Client: The target is a DUF503 domain-containing protein from a Thermotogota bacterium: MWGVSMALGYGTLQLRLFGISSLKEKRSITKSLLNDIRKRFNVSVIESGSNDSKLILEISYAIVARTRAEVDSISDSLVRFIEDFKGYQIVSERRESW

The starting antibody Fv, with heavy (HC) and light (LC) chains each numbered sequentially, is: VH: QVQLQQSGADLVRPGASVKLSCTASGFSPNDNVSHWVKQRPEQGLEWIGRINLLTGKTKYAPKFQDKATLTADTSSNTAYLQLSSLTSEDTAVYYCGRLHEIPSWGQGTTLTVSS VL: DIVMTQSQKLMSTSVGDRVSITCKASQIVYPSLAWYQQKPGQSPKPLIYLASDRHTGVPDRFTGSGSGTDFTLTINNVQSDDLADYFCLQEFSRPLTFGAGTKLELK

Here is the predicted structure of the unmutated complex.
Amino acid sequence: MWGVSMALGYGTLQLRLFGISSLKEKRSITKSLLNDIRKRFNVSVIESGSNDSKLILEISYAIVARTRAEVDSISDSLVRFIEDFKGYQIVSERRESW
Amino acid sequence: QVQLQQSGADLVRPGASVKLSCTASGFSPNDNVSHWVKQRPEQGLEWIGRINLLTGKTKYAPKFQDKATLTADTSSNTAYLQLSSLTSEDTAVYYCGRLHEIPSWGQGTTLTVSS
Amino acid sequence: DIVMTQSQKLMSTSVGDRVSITCKASQIVYPSLAWYQQKPGQSPKPLIYLASDRHTGVPDRFTGSGSGTDFTLTINNVQSDDLADYFCLQEFSRPLTFGAGTKLELK
């Protein structure tokens, strides 16, 4: 087992979008959201699916931290950020850590 | 830009309940989370909670969990703050706001609780 | 709850001066720190988000800085229109919490 002082995590969120009239508008909103996440959290994040949907935005992120508790805390903070400051509905969340 | 119009000032008796409103106008497709803040001169600004206007889901600061109830009417783009069992401690200015990347605050509603 | 401390309650200054208003969090909140201006009888006006980014329309004489737990709002070339209360807000975790404010007044 690699270093016991290190943990990895990733997660996937499916976000329901509201009031999106075009895929161009979706791409703009997606770029803005990913930039906001990168500014606030030390994570690697991408759009990971549903690219042609105006209703669903799927994003995936990866975390490295010292402990699994820290990975989970960062994941929780990212979910809170979306719930408290973005108008998206989280329709699914999956995460894993080691 | 979203503009927020709050209900007018209110004078109420202790023990009563009051429902304050906050109506949004303008367009922002991702601006659906309404926050509420209480301001008193000696205690400053206190976050009450927030509501998602589309889903109705709420979160409250612990000290307001038994005092405040947030509801919404999506058809009128209006958020409501209901305060129950009013005391003099509830005398304050109440703001609604959006704390998105372009924040917007309502004009405030002055609530006075007086015997 | 995260406690936001603004150690200076009142600061006296002169037009043209440079002032620095501090805000300290009881735990790490960077970069989720905002600064607001409020004048009597008015709603809070946003100045800074993400610790250092100015909102649209805010003069560039307002500068936010800091990291971790320690944050500063700097006002260069103070104008009479800048006389107001200034407070910080952490947006890192629930409940959202505000500093008690720093009042800026002219000598």
């Amino acid at each position: 087992m690699w270093g016991v002082s290190m943990a990895l995590g990733y997660g996937t969120l499916q976000l329901r979008l509201f009031g999106i009239s075009s895929l161009k508008e979706k791409r703009s909103i997606t770029k803005s959201l990913l930039n906001d996440i990168r500014k606030r959290f030390n994570v690697s994040v991408i759009e990971s699916g549903s690219n042609d949907s105006k209703l669903i935005l799927e994003i995936s992120y990866a975390i490295v931290a010292r402990t699994r508790a820290e990975v989970d805390s960062i994941s929780d903070s990212l979910v809170r950020f979306i719930e408290d400051f973005k108008g998206y509905q989280i329709v699914s969340e999956r995460r894993e850590s080691w | 830009q979203v503009q927020l119009q709050q209900s007018g000032a209110d004078l109420v008796r202790p023990g009563a309940s009051v429902k304050l409103s906050c109506t949004a106008s303008g367009f922002s497709p991702n601006d659906n989370v309404s926050h509420w803040v209480k301001q008193r001169p000696e205690q400053g600004l206190e976050w009450i909670g927030r509501i998602n206007l589309l889903t109705g889901k709420t979160k409250y600061a612990p000290k307001f969990q038994d005092k405040a109830t947030l509801t919404a009417d999506t058809s009128s783009n209006t958020a409501y703050l209901q305060l129950s069992s009013l005391t003099s401690e509830d005398t304050a200015v109440y703001y609604c706001g959006r704390l998105h990347e372009i924040p917007s605050w309502g004009q405030g509603t002055t609530l006075t609780v007086s015997s | 709850d995260i406690v936001m401390t603004q150690s200076q309650k009142l600061m006296s200054t002169s037009v043209g001066d440079r002032v620095s208003i501090t805000c300290k969090a009881s735990q790490i909140v960077y970069p989720s720190l905002a600064w607001y201006q409020q004048k009597p009888g008015q709603s809070p006006k946003p100045l800074i988000y993400l610790a250092s980014d100015r909102h649209t329309g805010v003069p560039d004489r307002f500068t936010g800085s800091g990291s971790g737990t320690d944050f500063t709002l700097t006002i260069n070339n103070v104008q009479s229109d800048d006389l107001a209360d200034y407070f910080c807000l952490q947006e890192f975790s629930r409940p959202l919490t505000f500093g008690a404010g720093t009042k800026l007044e002219l000598k």

Consultant: Every structure and outcome here is a model's prediction rather than an experimental measurement.

Client: What does the mutation HC N32Q do to binding?

Consultant: Predicted binding is about unchanged, so the starting design remains the parent. In CDR-H1, asparagine and the longer glutamine both rest against target G87, and the extra length finds no new partner.

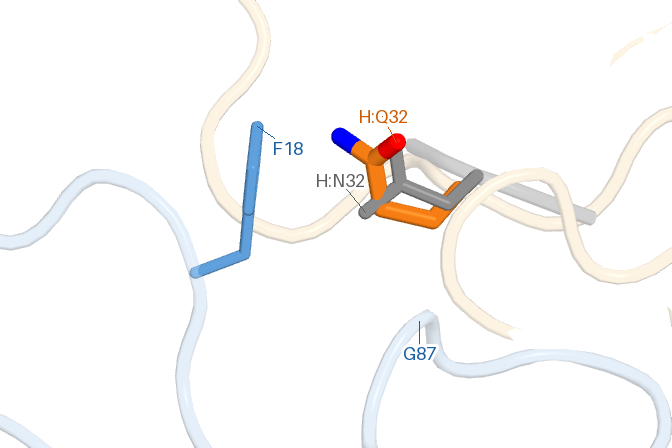
HC N32Q beside target F18 and G87, with the old side chain gray, the new one orange and target residues blue. These views use one predicted model apiece and draw its polar contacts as dashes; the text follows the consensus of the predictions, so the two can differ.

Client: Is LC S32D beneficial, detrimental or neutral?

Consultant: Detrimental, by prediction. This CDR-L1 serine hydrogen-bonds to target R40, and aspartate makes a salt bridge there instead. Hydrogen bonds also appear to target K39 and R80, but LC R94 stops packing against R80. The contacts don't clearly explain the decline, and serine stays.

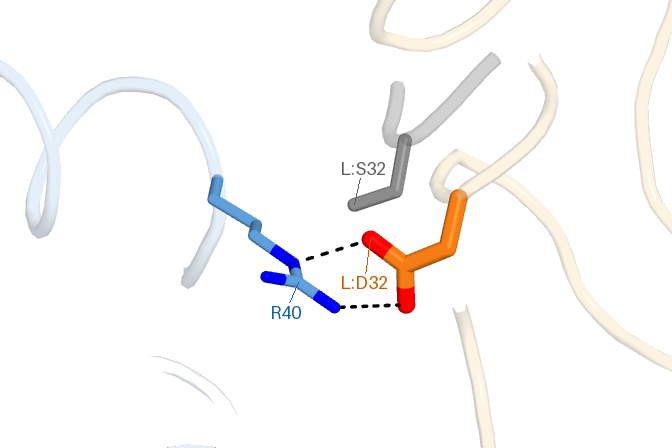
LC S32D beside target R40.

Client: True or false: LC R94Y would boost affinity.

Consultant: False; predicted affinity drops sharply. The CDR-L3 arginine lies against target R80 and D84 and forms salt bridges with target E83 and D84. The tyrosine candidate cannot be placed reliably, so its contacts are unknown, but losing the positive charge that pairs with both acids is a likely cause.

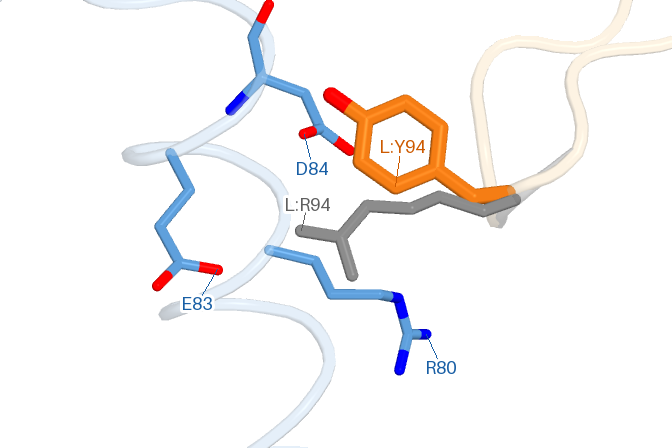
LC R94Y laid onto the parent's pose, with target R80, E83 and D84.

Client: Pick a word for binding with HC T55I: stronger or weaker?

Consultant: Stronger in the model, and this candidate becomes the parent. In CDR-H2, threonine touches target Q89. Isoleucine keeps that contact and adds target F18, whose aromatic ring probably suits a larger, nonpolar neighbour.

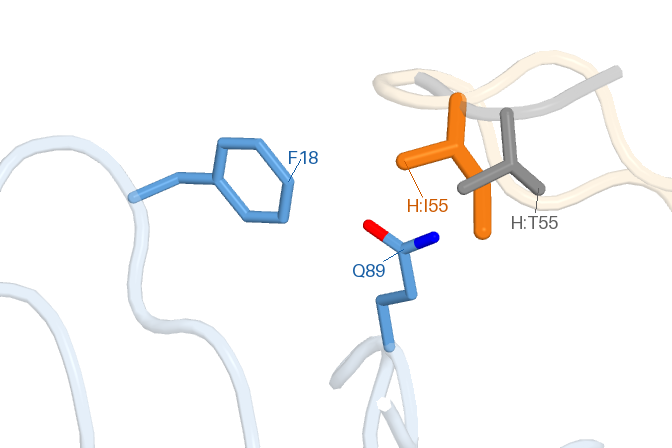
HC T55I with target F18 and Q89.

Client: Does LC L50F enhance binding?

Consultant: No, it is expected to reduce binding, so leucine stays. Either residue at this CDR-L2 position packs against target K39 and R40. The rigid ring may fit those long side chains less well, though the contacts show no difference.

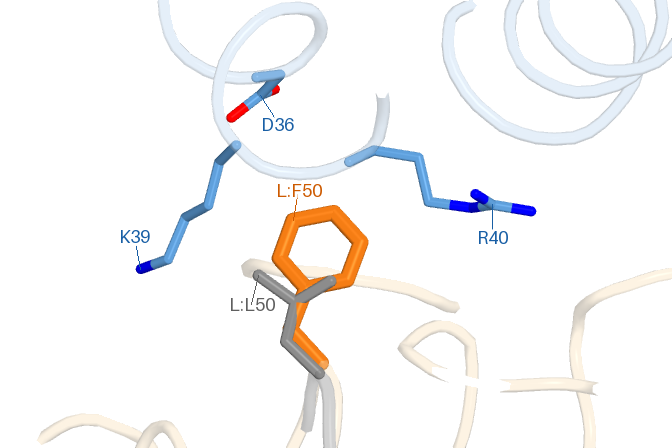
LC L50F near target D36, K39 and R40.

Client: What consequence does HC N30G have?

Consultant: Modelled binding becomes weaker. The CDR-H1 asparagine only grazes target K86 and Y88, and glycine just brushes target F85, K86 and G87. However, HC I55 loses its contact with target F18, so glycine's flexibility may unsettle the neighbouring loops.

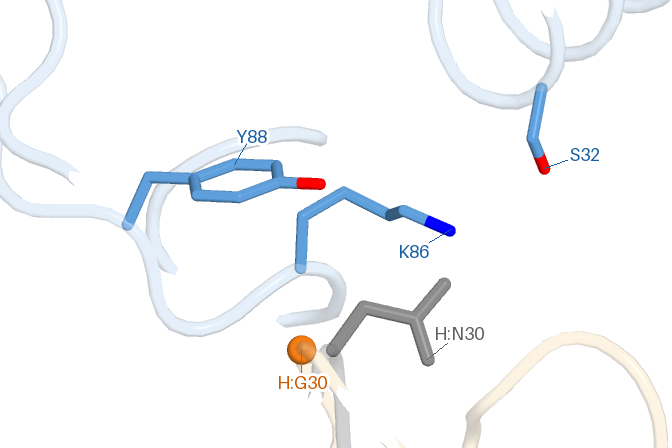
HC N30G with target S32, K86 and Y88.

Client: Choose a label for LC F92W: beneficial, detrimental or neutral.

Consultant: Beneficial in the prediction, so it joins HC T55I in the parent. The CDR-L3 phenylalanine touches target S77 and has a backbone hydrogen bond to target R80. Tryptophan spreads across target F41, I74 and S77 and hydrogen-bonds to target S73, while the backbone bond moves to S77. Its broader ring, with an NH that can donate a hydrogen bond, seems suited to this partly polar, partly greasy patch.

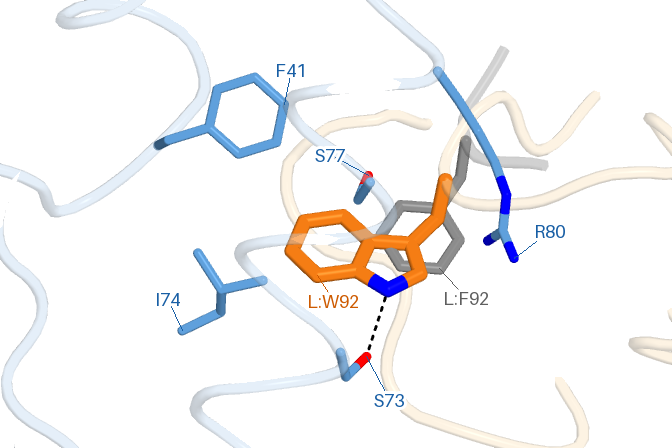
LC F92W among target F41, S73, I74, S77 and R80.

Client: True or false: HC I102R would raise affinity.

Consultant: False; computed affinity stays about level, and the parent stands. Neither residue at this CDR-H3 position makes lasting contact with the target. A salt bridge appears between LC E91 and target R40, without evident benefit.

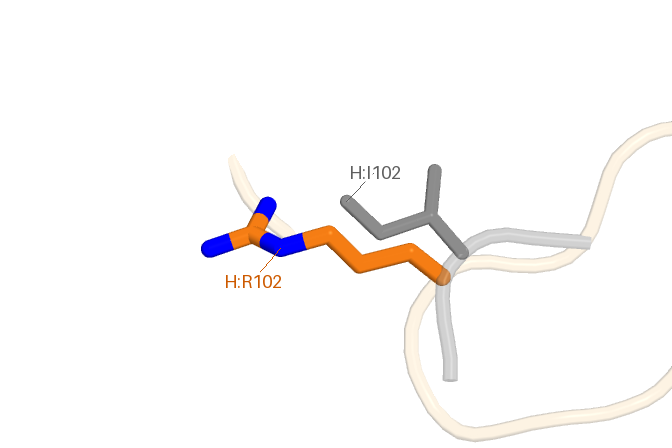
HC I102R, with no target residue close enough to draw.

Client: Is binding stronger or weaker with HC H100E?

Consultant: Stronger, as modelled, and the mutation is carried forward. The CDR-H3 histidine hardly reaches target F85. Glutamate lies against target R40, F81 and F85 and forms a salt bridge with R40, while HC H35 also gains contact with F85. Pairing an acid with that arginine plausibly helps seat the loop against the aromatic rings.

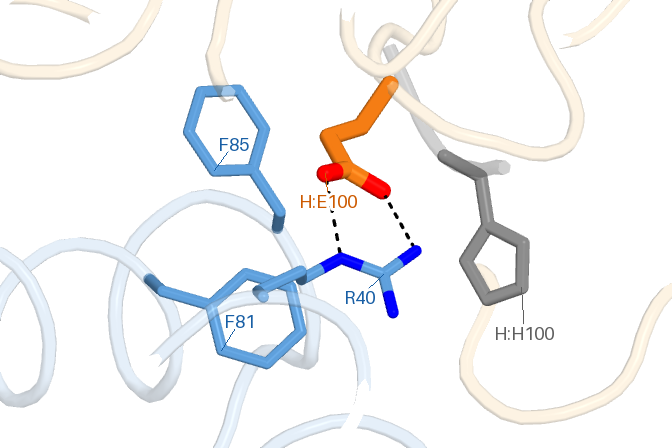
HC H100E with target R40, F81 and F85, the earlier binder laid onto the new pose.

Client: Does the LC E91S candidate improve binding?

Consultant: No, it greatly reduces predicted binding. Serine in this CDR-L3 position still touches target F85, as glutamate does, but HC E100 loses its packing against target R40 and F81. That suggests LC E91 helps hold the heavy-chain loop in place.

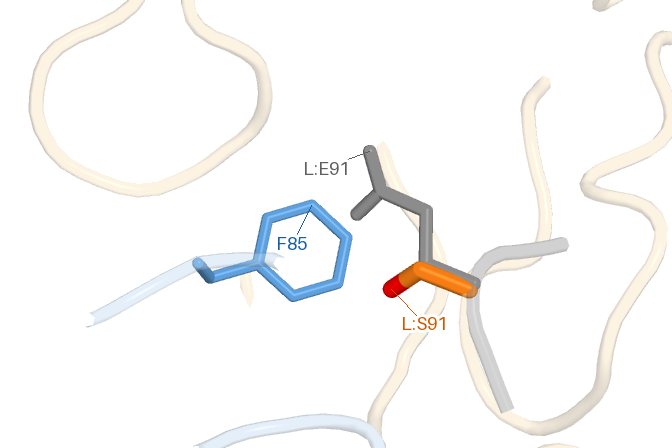
LC E91S beside target F85.

Client: How does HC N32R affect binding?

Consultant: Expected binding is about the same, so asparagine stays. In the current parent it hydrogen-bonds to the backbone of target G87, whereas arginine simply leans on that residue. As with glutamine, a longer polar side chain seems tolerated but adds nothing.

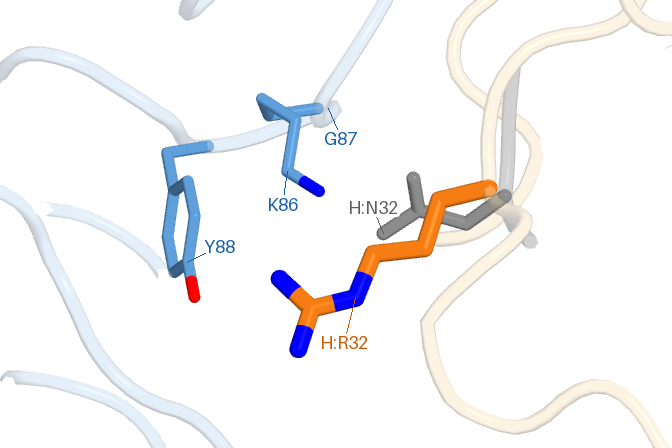
HC N32R near target K86, G87 and Y88.

Client: Would you label HC E100P beneficial, detrimental or neutral?

Consultant: Strongly detrimental, by prediction. Proline keeps contact with target F85 but gives up target F81 and R40, including the salt bridge. Neighbouring HC E101 also loses its salt bridge to target K39. Both the missing charge and proline's constrained backbone could contribute.

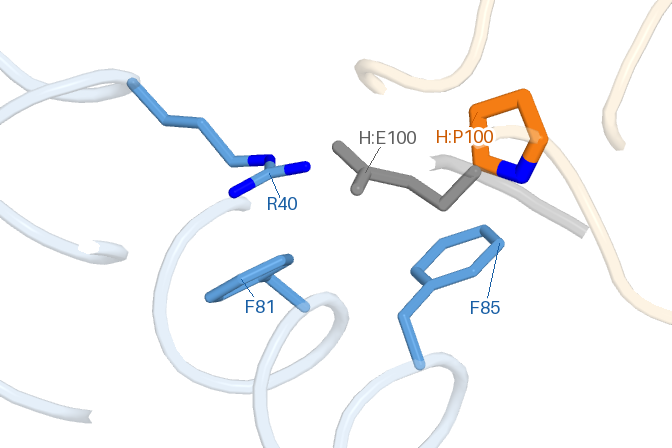
HC E100P with target R40, F81 and F85.

Client: True or false: HC N52R would increase affinity.

Consultant: False; modelled affinity falls steeply. The CDR-H2 asparagine hydrogen-bonds to the backbone of target G87, while arginine bonds to the backbone of target E83 and Y88. HC N30 gains contacts, but LC W92 loses its hydrogen bonds to target S73 and S77 and its packing against target I74. The long arginine may shift the whole binder at the light chain's expense.

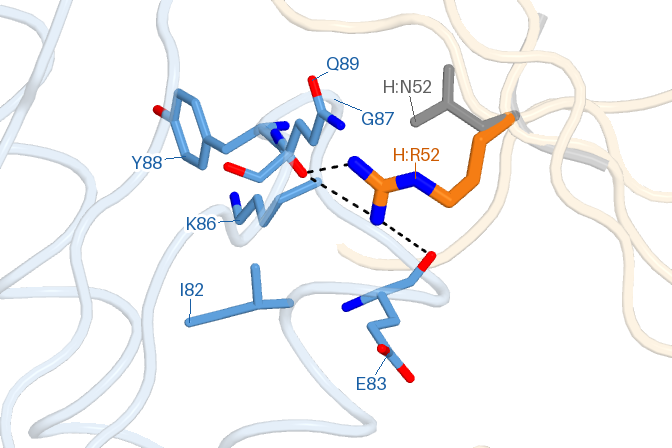
HC N52R among target I82, E83, K86, G87, Y88 and Q89.

Client: Which describes binding with LC E91G, stronger or weaker?

Consultant: Much weaker in the prediction. Glutamate's packing against target F85 dwindles to a glancing touch with glycine. HC L99 also loses F85, and HC E100 no longer packs against target R40. Like serine, glycine appears unable to support CDR-H3, though these candidates don't separate size from charge.

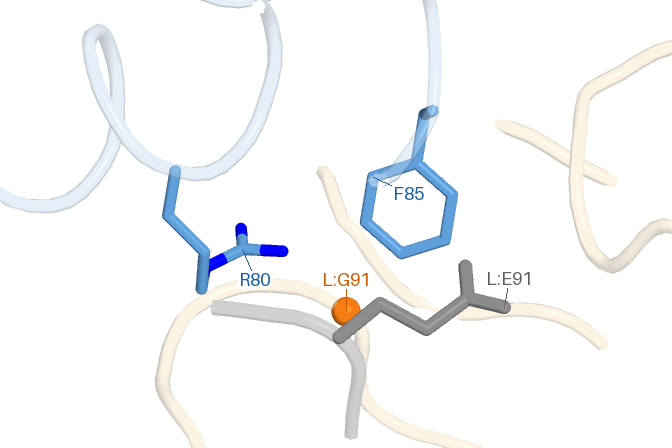
LC E91G with target R80 and F85.

Client: Does HC N30F enhance binding?

Consultant: No, computed binding declines. Phenylalanine trades asparagine's faint contacts with target K86 and Y88 for packing against target I29. Around target R80, LC S93 loses a hydrogen bond while LC E91 and W92 gain backbone ones. These mixed changes offer no clear cause.

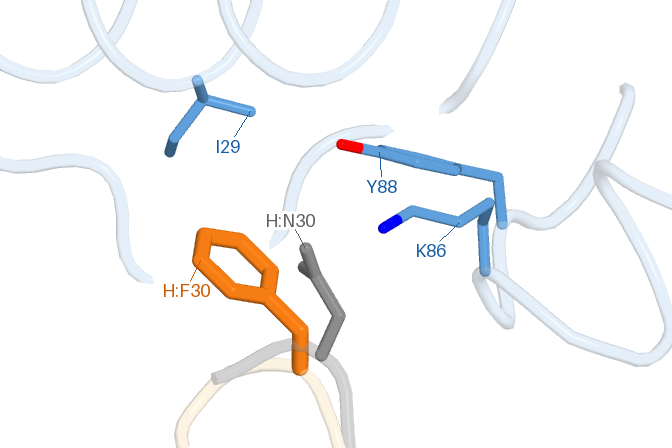
HC N30F near target I29, K86 and Y88.

Client: Which design comes out best overall?

Consultant: HC T55I + HC H100E + LC F92W, which is predicted to bind far better than the start and has a confidently modelled interface. Its sequence is: VH: QVQLQQSGADLVRPGASVKLSCTASGFSPNDNVSHWVKQRPEQGLEWIGRINLLIGKTKYAPKFQDKATLTADTSSNTAYLQLSSLTSEDTAVYYCGRLEEIPSWGQGTTLTVSS VL: DIVMTQSQKLMSTSVGDRVSITCKASQIVYPSLAWYQQKPGQSPKPLIYLASDRHTGVPDRFTGSGSGTDFTLTINNVQSDDLADYFCLQEWSRPLTFGAGTKLELK

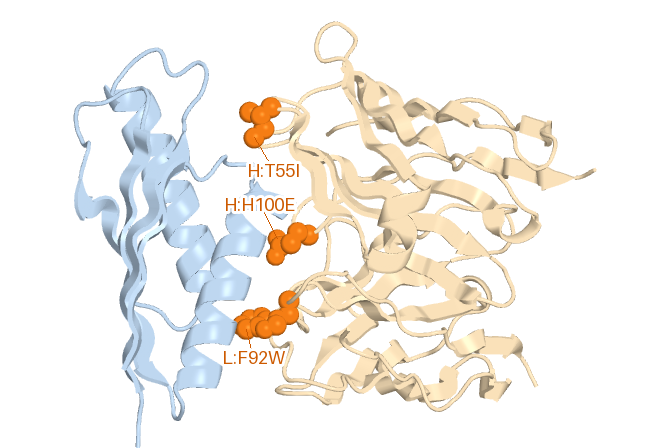
The whole final complex, target pale blue and binder pale orange, with HC I55, HC E100 and LC W92 as orange spheres.

Client: So what does this target want from a binder?

Consultant: The predictions favor matched charges on two helical patches. Target E83 and D84 pair with LC R94, and D84 also with HC R50. On the basic patch, HC E100 pairs with target R40, LC D53 with target K39, and HC E101 with both.

They also favor close packing around target F85, from HC H35, L99 and E100 and LC E91 and L96. Tryptophan at LC 92 suits the surface around target F41, S73, I74 and S77, a nonpolar isoleucine at HC 55 reaches target F18, and a compact asparagine at HC 52 bonds to the backbone of target G87.

Longer polar residues at HC 32 and arginine at HC 102 bring no predicted gain. The predictions argue most strongly against tyrosine at LC 94, small residues at LC 91, proline at HC 100 and arginine at HC 52. They also disfavor glycine or phenylalanine at HC 30, phenylalanine at LC 50, and aspartate at LC 32, even though that aspartate adds a salt bridge.